# Mutating a nanobody against a DMP19 domain protein

Target sequence: MNVDLAAQRAMDHLAKVGFDHLSESERILAAVWQFAAGVSNNGFAGYYTSRWADLAFYVPAALQQIGAAGLAEIDRQANALFGPDGPSPECKVRASQLQQLGGAVQRKLAALDDRYFDIKEDVDELLGTWFRRLSAAGSR

Starting nanobody (VHH): QVQLVESGGGLVRTGGSLRLSCAASGSILRKRPVKWYRQAPGLQREWIATIQTFSPPEYASSVEGRFTGSRENEETVYLYLNNLEPEDTAVYYCEVYDYRRRVSYWGQGTQVTVSS

This is the structural model for those sequences.
Amino acid sequence: MNVDLAAQRAMDHLAKVGFDHLSESERILAAVWQFAAGVSNNGFAGYYTSRWADLAFYVPAALQQIGAAGLAEIDRQANALFGPDGPSPECKVRASQLQQLGGAVQRKLAALDDRYFDIKEDVDELLGTWFRRLSAAGSR
Amino acid sequence: QVQLVESGGGLVRTGGSLRLSCAASGSILRKRPVKWYRQAPGLQREWIATIQTFSPPEYASSVEGRFTGSRENEETVYLYLNNLEPEDTAVYYCEVYDYRRRVSYWGQGTQVTVSS
Repeated sequence: MNVDLAAQRAMDHLAKVGFDHLSESERILAAVWQFAAGVSNNGFAGYYTSRWADLAFYVPAALQQIGAAGLAEIDRQANALFGPDGPSPECKVRASQLQQLGGAVQRKLAALDDRYFDIKEDVDELLGTWFRRLSAAGSR
Repeated sequence: QVQLVESGGGLVRTGGSLRLSCAASGSILRKRPVKWYRQAPGLQREWIATIQTFSPPEYASSVEGRFTGSRENEETVYLYLNNLEPEDTAVYYCEVYDYRRRVSYWGQGTQVTVSS
């Protein structure tokens, strides 16, 4: 099973059972896949205002697990802009959080977009390599 | 060099169906929303559908329930046009937005003609 199909199945399962009932590998697949799609296509601000960021609180840990330490640091800094509680897992609440933070935070998110696009880490390759090693080892 | 190609247009009778394709070389469609537009003669281009990666597609009210979008793979997206009416006659375009470069890429369009 390729990593994109595994991510799709993880996201389908997330919708059925919620984050707390996912396996660790499912959490990593869903969080990383949605993060990469959301930020690459919409920037951090667009990512946080969409359902793609429902797992934003978990993404730094997931990125670290696949060896994307630079991306994990960038995302940790983006999450920190929401304050000590971080971005809400509820899309409407998170969109309201971002709106209340104002223009200074929007400019900081734009700067983090630049760092995201300039970083040399290839999140798709790292997720694929991590998934192949996980599948070959038979552990979950 | 990003190139999008629409295909699958043609002449059909009222009530007929067509499948449009939006294809790109490389991976430009991977994880990216694909938007469909149409432009009837003498009118402005109108948005009709957004085909997302893992979210439900979005549709304009004029086509909801009749048009269905799906993603075939990293290089191809489909738009299924069902129960076509003469007012659906238009050139249909697909578009992707490159956020990093702040530009939209368009295909050349594919003609759909619905006869009574």

The target is a DNA mimic protein DMP19 C-terminal domain-containing protein from Verrucomicrobiota. Its site is mostly helical, with acidic residues (D4, D12, D113, D118, D124), nonpolar surfaces (M11, W33, F117) and a polar stretch around N41. Numbering is sequential along each chain.

Every structure here is a computed model, and every binding outcome a prediction rather than a measurement. Each round mutates the current lead, initially the starting nanobody, and is judged against it.

## Round 1: Y99E

Is Y99E, in CDR3, enhancing, neutral or detrimental for affinity?

Prediction: Strongly detrimental. Y99 lies against the target's N41, N42, G43 and F117 and hydrogen-bonds to D113. The mutant cannot be placed reliably, plausibly because glutamate removes the ring and brings negative charge near D113.

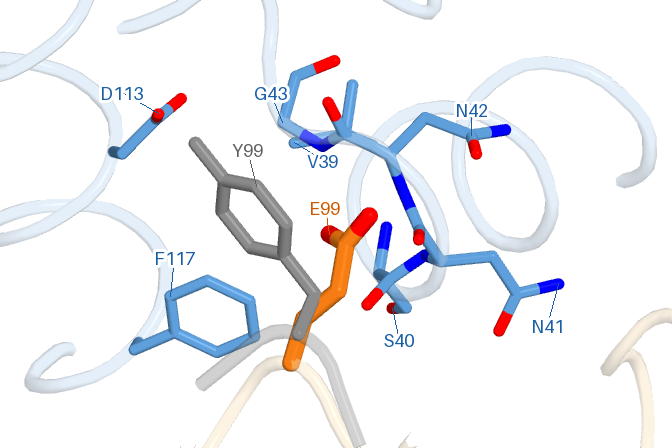
Y99E overlaid on the lead's pose near target N41, D113 and F117, with the old side chain gray, the new orange and target residues blue. Throughout, dashed lines are the polar contacts of just the one model drawn; some don't hold up in repeat predictions, and the text doesn't count them.

## Round 2: R32N

Does R32N, in CDR1, help or hurt?

Prediction: It hurts badly. No dependable binding mode emerges. R32 only grazes the target's N41, so its contacts do not explain the loss.

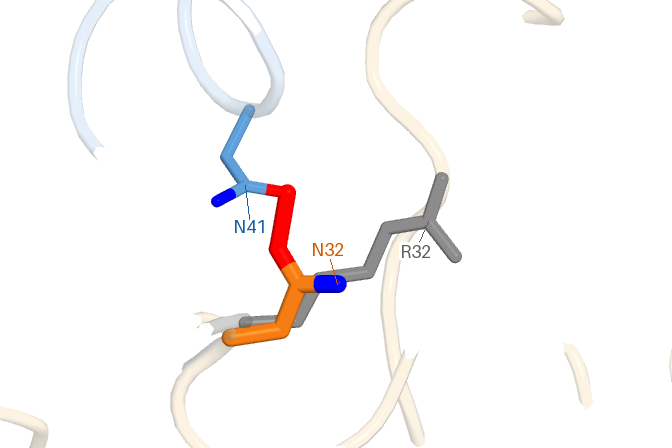
R32N beside target N41.

## Round 3: T53F, Y99N, R100L

What is the effect of T53F in CDR2 with Y99N and R100L in CDR3?

Prediction: Very negative. In the lead, T53 touches the target's W33, Y99 bonds to D113, and R100 bonds to the backbone of F117. The mutant's placement is uncertain, and no single mutation can be blamed.

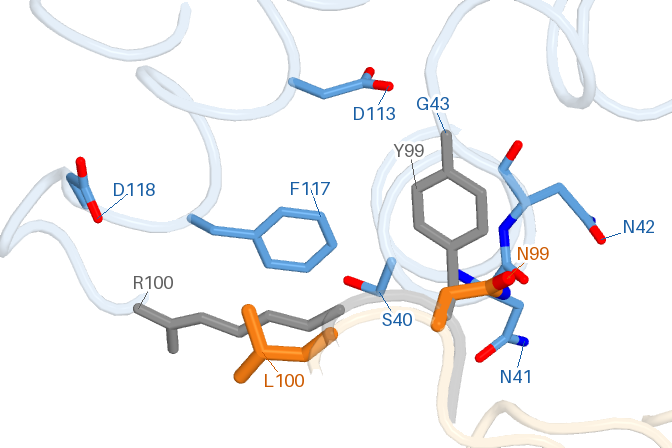
Y99N and R100L overlaid on the lead's pose near target N41, D113 and F117.

## Round 4: R100N

Does R100N improve binding?

Prediction: No; it is about the same. Asparagine loses the hydrogen bond to the target's F117 backbone but still rests against that residue, suggesting the bond matters little here. The lead keeps R100.

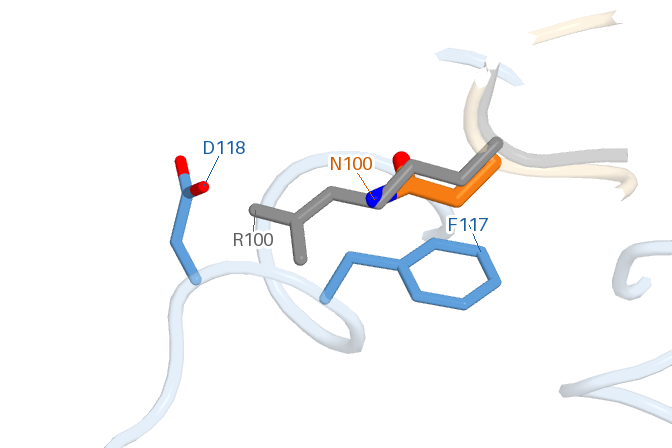
R100N beside target F117 and D118.

## Round 5: P33I

How would you classify the effect of P33I, in CDR1, on affinity?

Prediction: Enhancing. Both residues touch the target's N41, but isoleucine adds a backbone hydrogen bond to it, probably because it has the backbone NH that proline lacks. Nearby, binder R30 and K31 gain packing against target D124 and A36, respectively. This becomes the current lead.

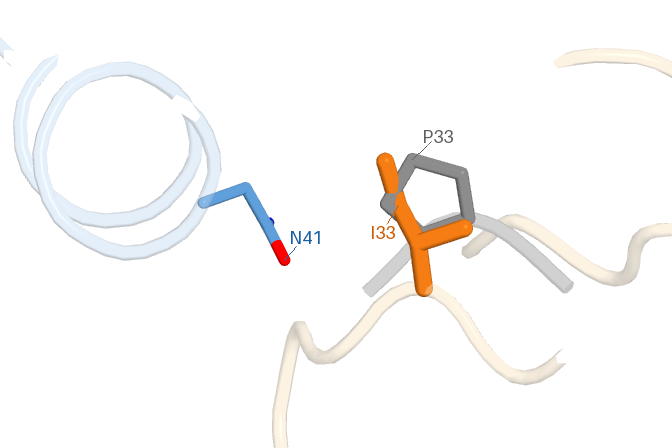
P33I beside target N41.

## Round 6: K31E, F54W, Y99W

Do K31E, F54W and Y99W, one in each CDR, help or hurt?

Prediction: They hurt severely. The model finds no convincing complex. K31 forms salt bridges with the target's D4 and D124, which glutamate would likely repel. Tryptophans might also crowd F54's place against target M11 and W33, or Y99's beside F117; these effects cannot be separated.

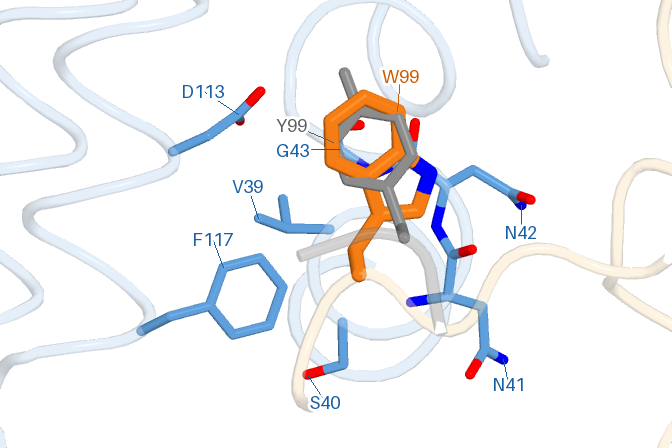
Y99W near target N41, D113 and F117.

## Round 7: R30K

What does R30K, in CDR1, do to binding?

Prediction: Neutral. Lysine keeps the salt bridge to the target's D4 and nestles against it, while losing contact with D124. Either positive side chain seems adequate. The lead retains R30.

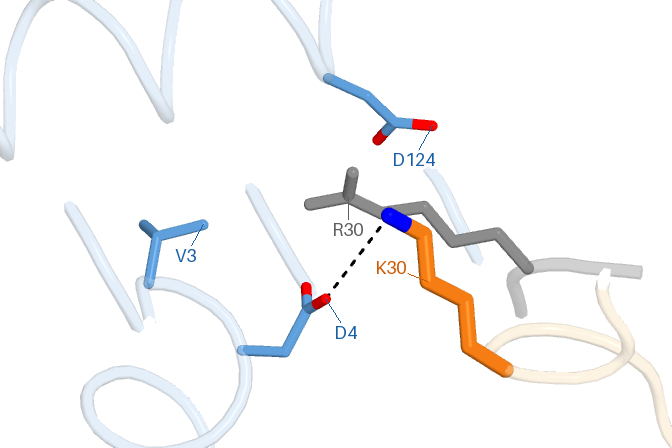
R30K near target V3, D4 and D124.

## Round 8: K31I, I33Y, T53I

Is the K31I, I33Y, T53I variant an improvement?

Prediction: No, a large regression. Its position on the target is unresolved. Isoleucine cannot make K31's salt bridges, and bulkier residues replace I33 beside target N41 and T53 beside target W33. Any of these could contribute.

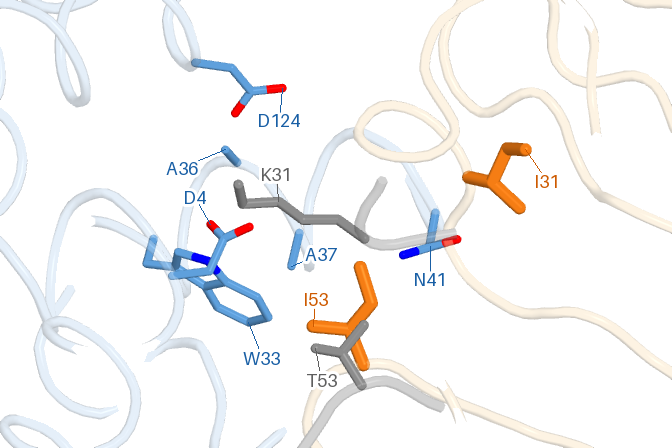
K31I and T53I overlaid on the lead's pose near target D4, W33 and D124.

## Round 9: R30N, I33L, R100S

Are R30N, I33L and R100S together enhancing, neutral or detrimental?

Prediction: Highly detrimental. No reliable arrangement is found. In the current lead, R30 pairs with the target's D4 and R100 with D118. Removing both charges may weaken attraction to this acidic site, though reshaping I33 beside target N41 could also matter.

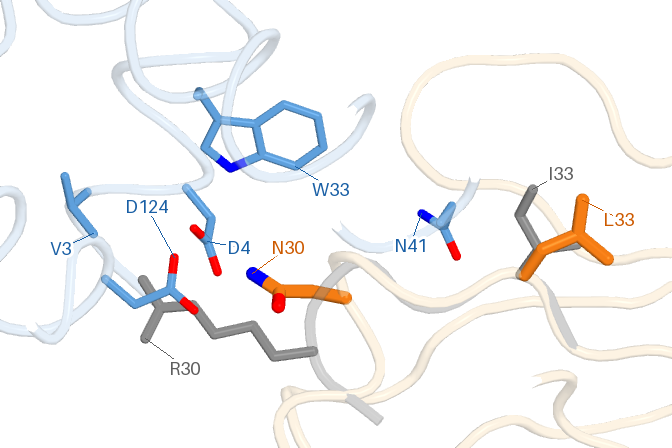
R30N and I33L overlaid on the lead's pose near target D4, N41 and D124.

## Round 10: R32L, Y99F, R100M

Does combining R32L, Y99F and R100M help or hurt?

Prediction: It hurts greatly. The modeled complex is too uncertain to interpret. Phenylalanine lacks Y99's hydroxyl for bonding to target D113, and methionine cannot form R100's salt bridge with D118. R32 merely brushes target S40 and N41, but round 2 warns against dismissing it.

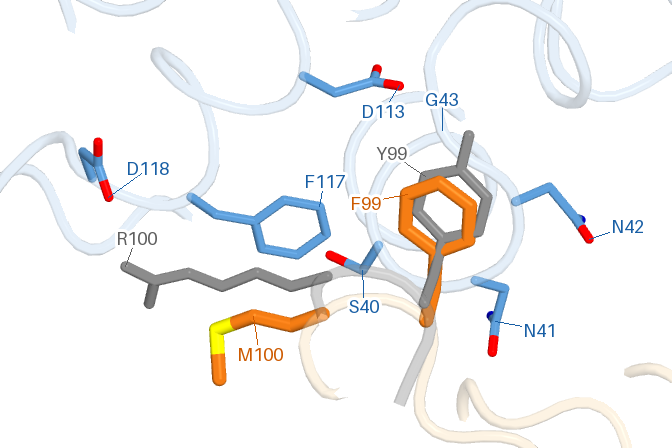
Y99F and R100M near target D113, F117 and D118.

## Round 11: F54H

What is the effect of F54H, in CDR2, on binding?

Prediction: Positive. Histidine preserves phenylalanine's contacts with the target's M11 and W33, also touches Q8, and hydrogen-bonds to D12. A small polar ring appears to suit this border between nonpolar and acidic surface. The mutation joins the lead.

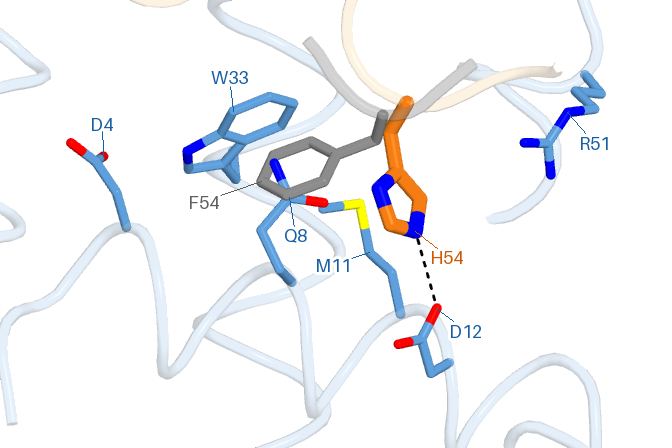
F54H near target Q8, M11, D12 and W33.

## Round 12: S55P, P57A, R100N

Do S55P and P57A in CDR2, together with R100N, improve binding?

Prediction: Yes, an improvement. S55 only skims the target's R51 and W52, whereas proline sits against W52 and may stiffen the loop. Position 57 makes no lasting contact before or after. N100 still touches target F117, but the salt bridge to D118 disappears, as does one between R30 and target D124. All three mutations carry forward, their individual shares unknown.

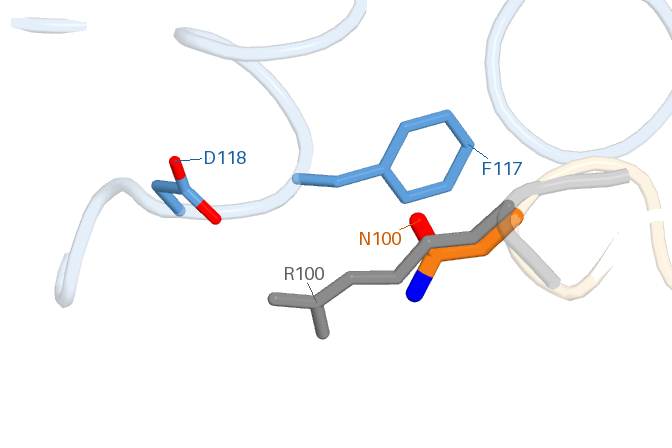
R100N beside target F117 and D118.

## Round 13: K31W, I33Y, H54L

How would you classify K31W, I33Y and H54L together?

Prediction: Strongly detrimental. The variant has no trustworthy placement. Tryptophan cannot replace K31's salt bridges, leucine cannot make H54's bond to target D12, and tyrosine may be too large where I33 meets target N41 and W52. The cause is not isolated.

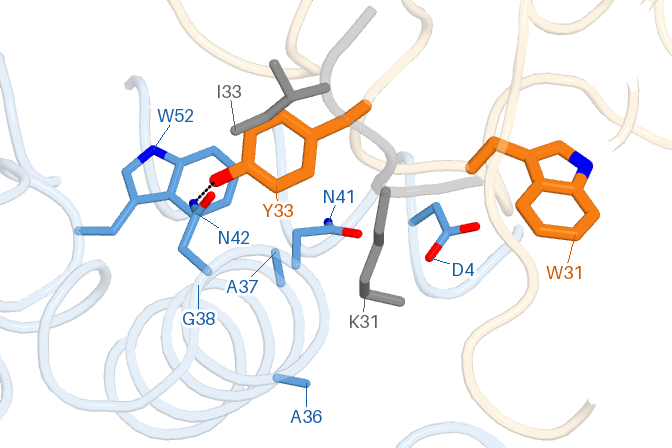
I33Y and K31W near target D4, A37, N41 and W52.

## Round 14: H54Y

Does H54Y help or hurt?

Prediction: It hurts. Tyrosine still touches the target's M11, lies against R51, and gains a hydrogen bond to R51 and a backbone one to W52, but leaves Q8 and D12. The D12 bond, which phenylalanine also lacks, seems the more valuable. H54 stays.

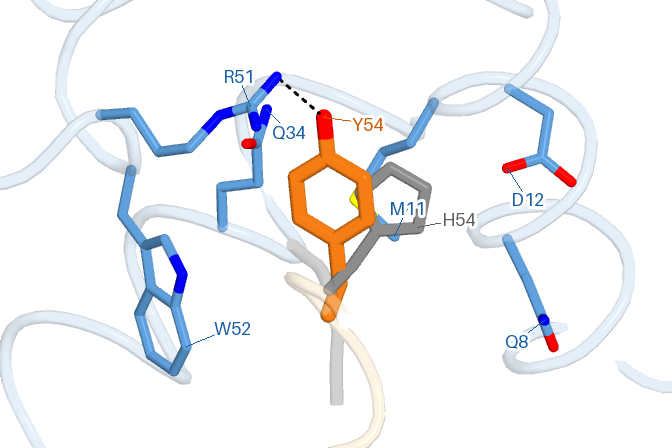
H54Y near target M11, D12, R51 and W52.

## Round 15: N100R

What is the effect of N100R?

Prediction: Positive. Arginine keeps the contact with target F117, bonds to its backbone and forms a salt bridge with D118. That bridge is absent in round 4, perhaps explaining why the two residues tie there. The result also suggests that round 12's gain comes from its CDR2 mutations. R100 returns to the lead.

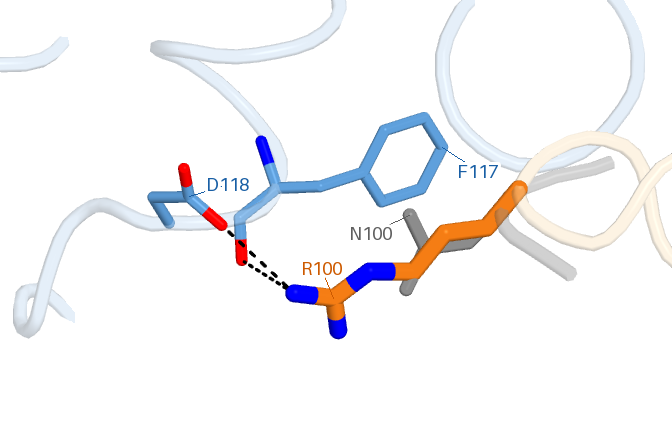
N100R beside target F117 and D118.

## Round 16: P55Y

Does P55Y represent an improvement?

Prediction: No, a large regression. Tyrosine leans on the target's R51 and W52 but loses P55's backbone hydrogen bond to R51. K31's salt bridge to target D4 and T53's contact with target A37 also vanish, suggesting that the bulky ring shifts the binder. P55 stays.

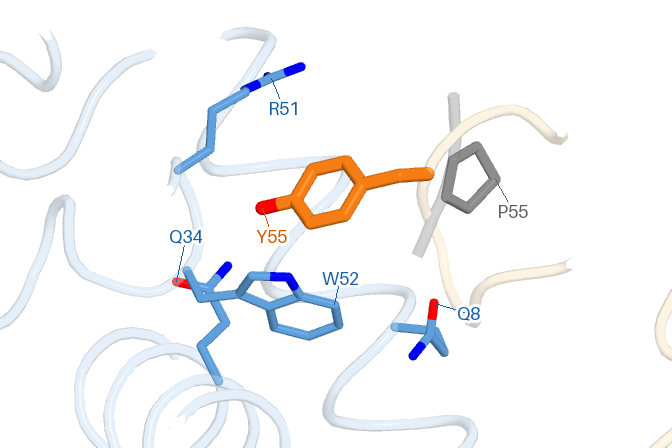
P55Y near target R51 and W52.

## The final design

The best design is the lead from round 15, carrying P33I, F54H, S55P and P57A. Its interface is confidently modeled, and it is predicted to bind far better than the start.

Final sequence: QVQLVESGGGLVRTGGSLRLSCAASGSILRKRIVKWYRQAPGLQREWIATIQTHPPAEYASSVEGRFTGSRENEETVYLYLNNLEPEDTAVYYCEVYDYRRRVSYWGQGTQVTVSS

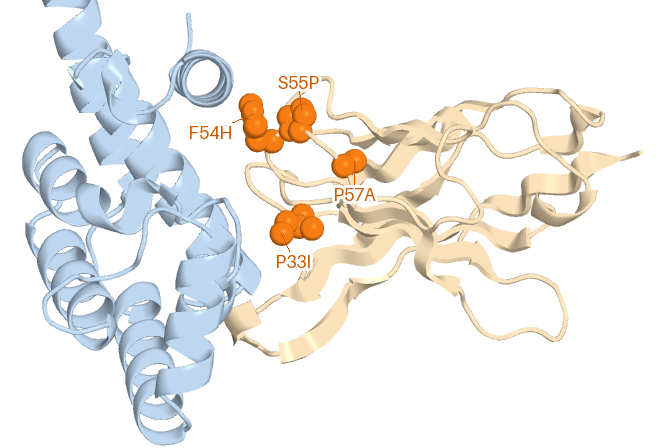
The final complex, with the target pale blue, the binder pale orange and side chains that differ from the start as orange spheres.

## What this target wants

The predictions favor positive side chains facing the target's aspartates: arginine or lysine at binder position 30 for D4, K31 for D4 and D124, and R100 for D118. They favor isoleucine at 33, whose backbone bonds to target N41, and tyrosine at 99, spanning N41 to F117 and bonding to D113. In CDR2, they favor histidine at 54 for target Q8, M11 and D12, and compact proline at 55 near R51, tested alongside A57.

The models argue against glutamate at 99, tyrosine at 54 or 55, and asparagine at 32, despite R32's minimal contact. Replacing K31 or enlarging T53 also looks risky, although that evidence comes only from combined mutations.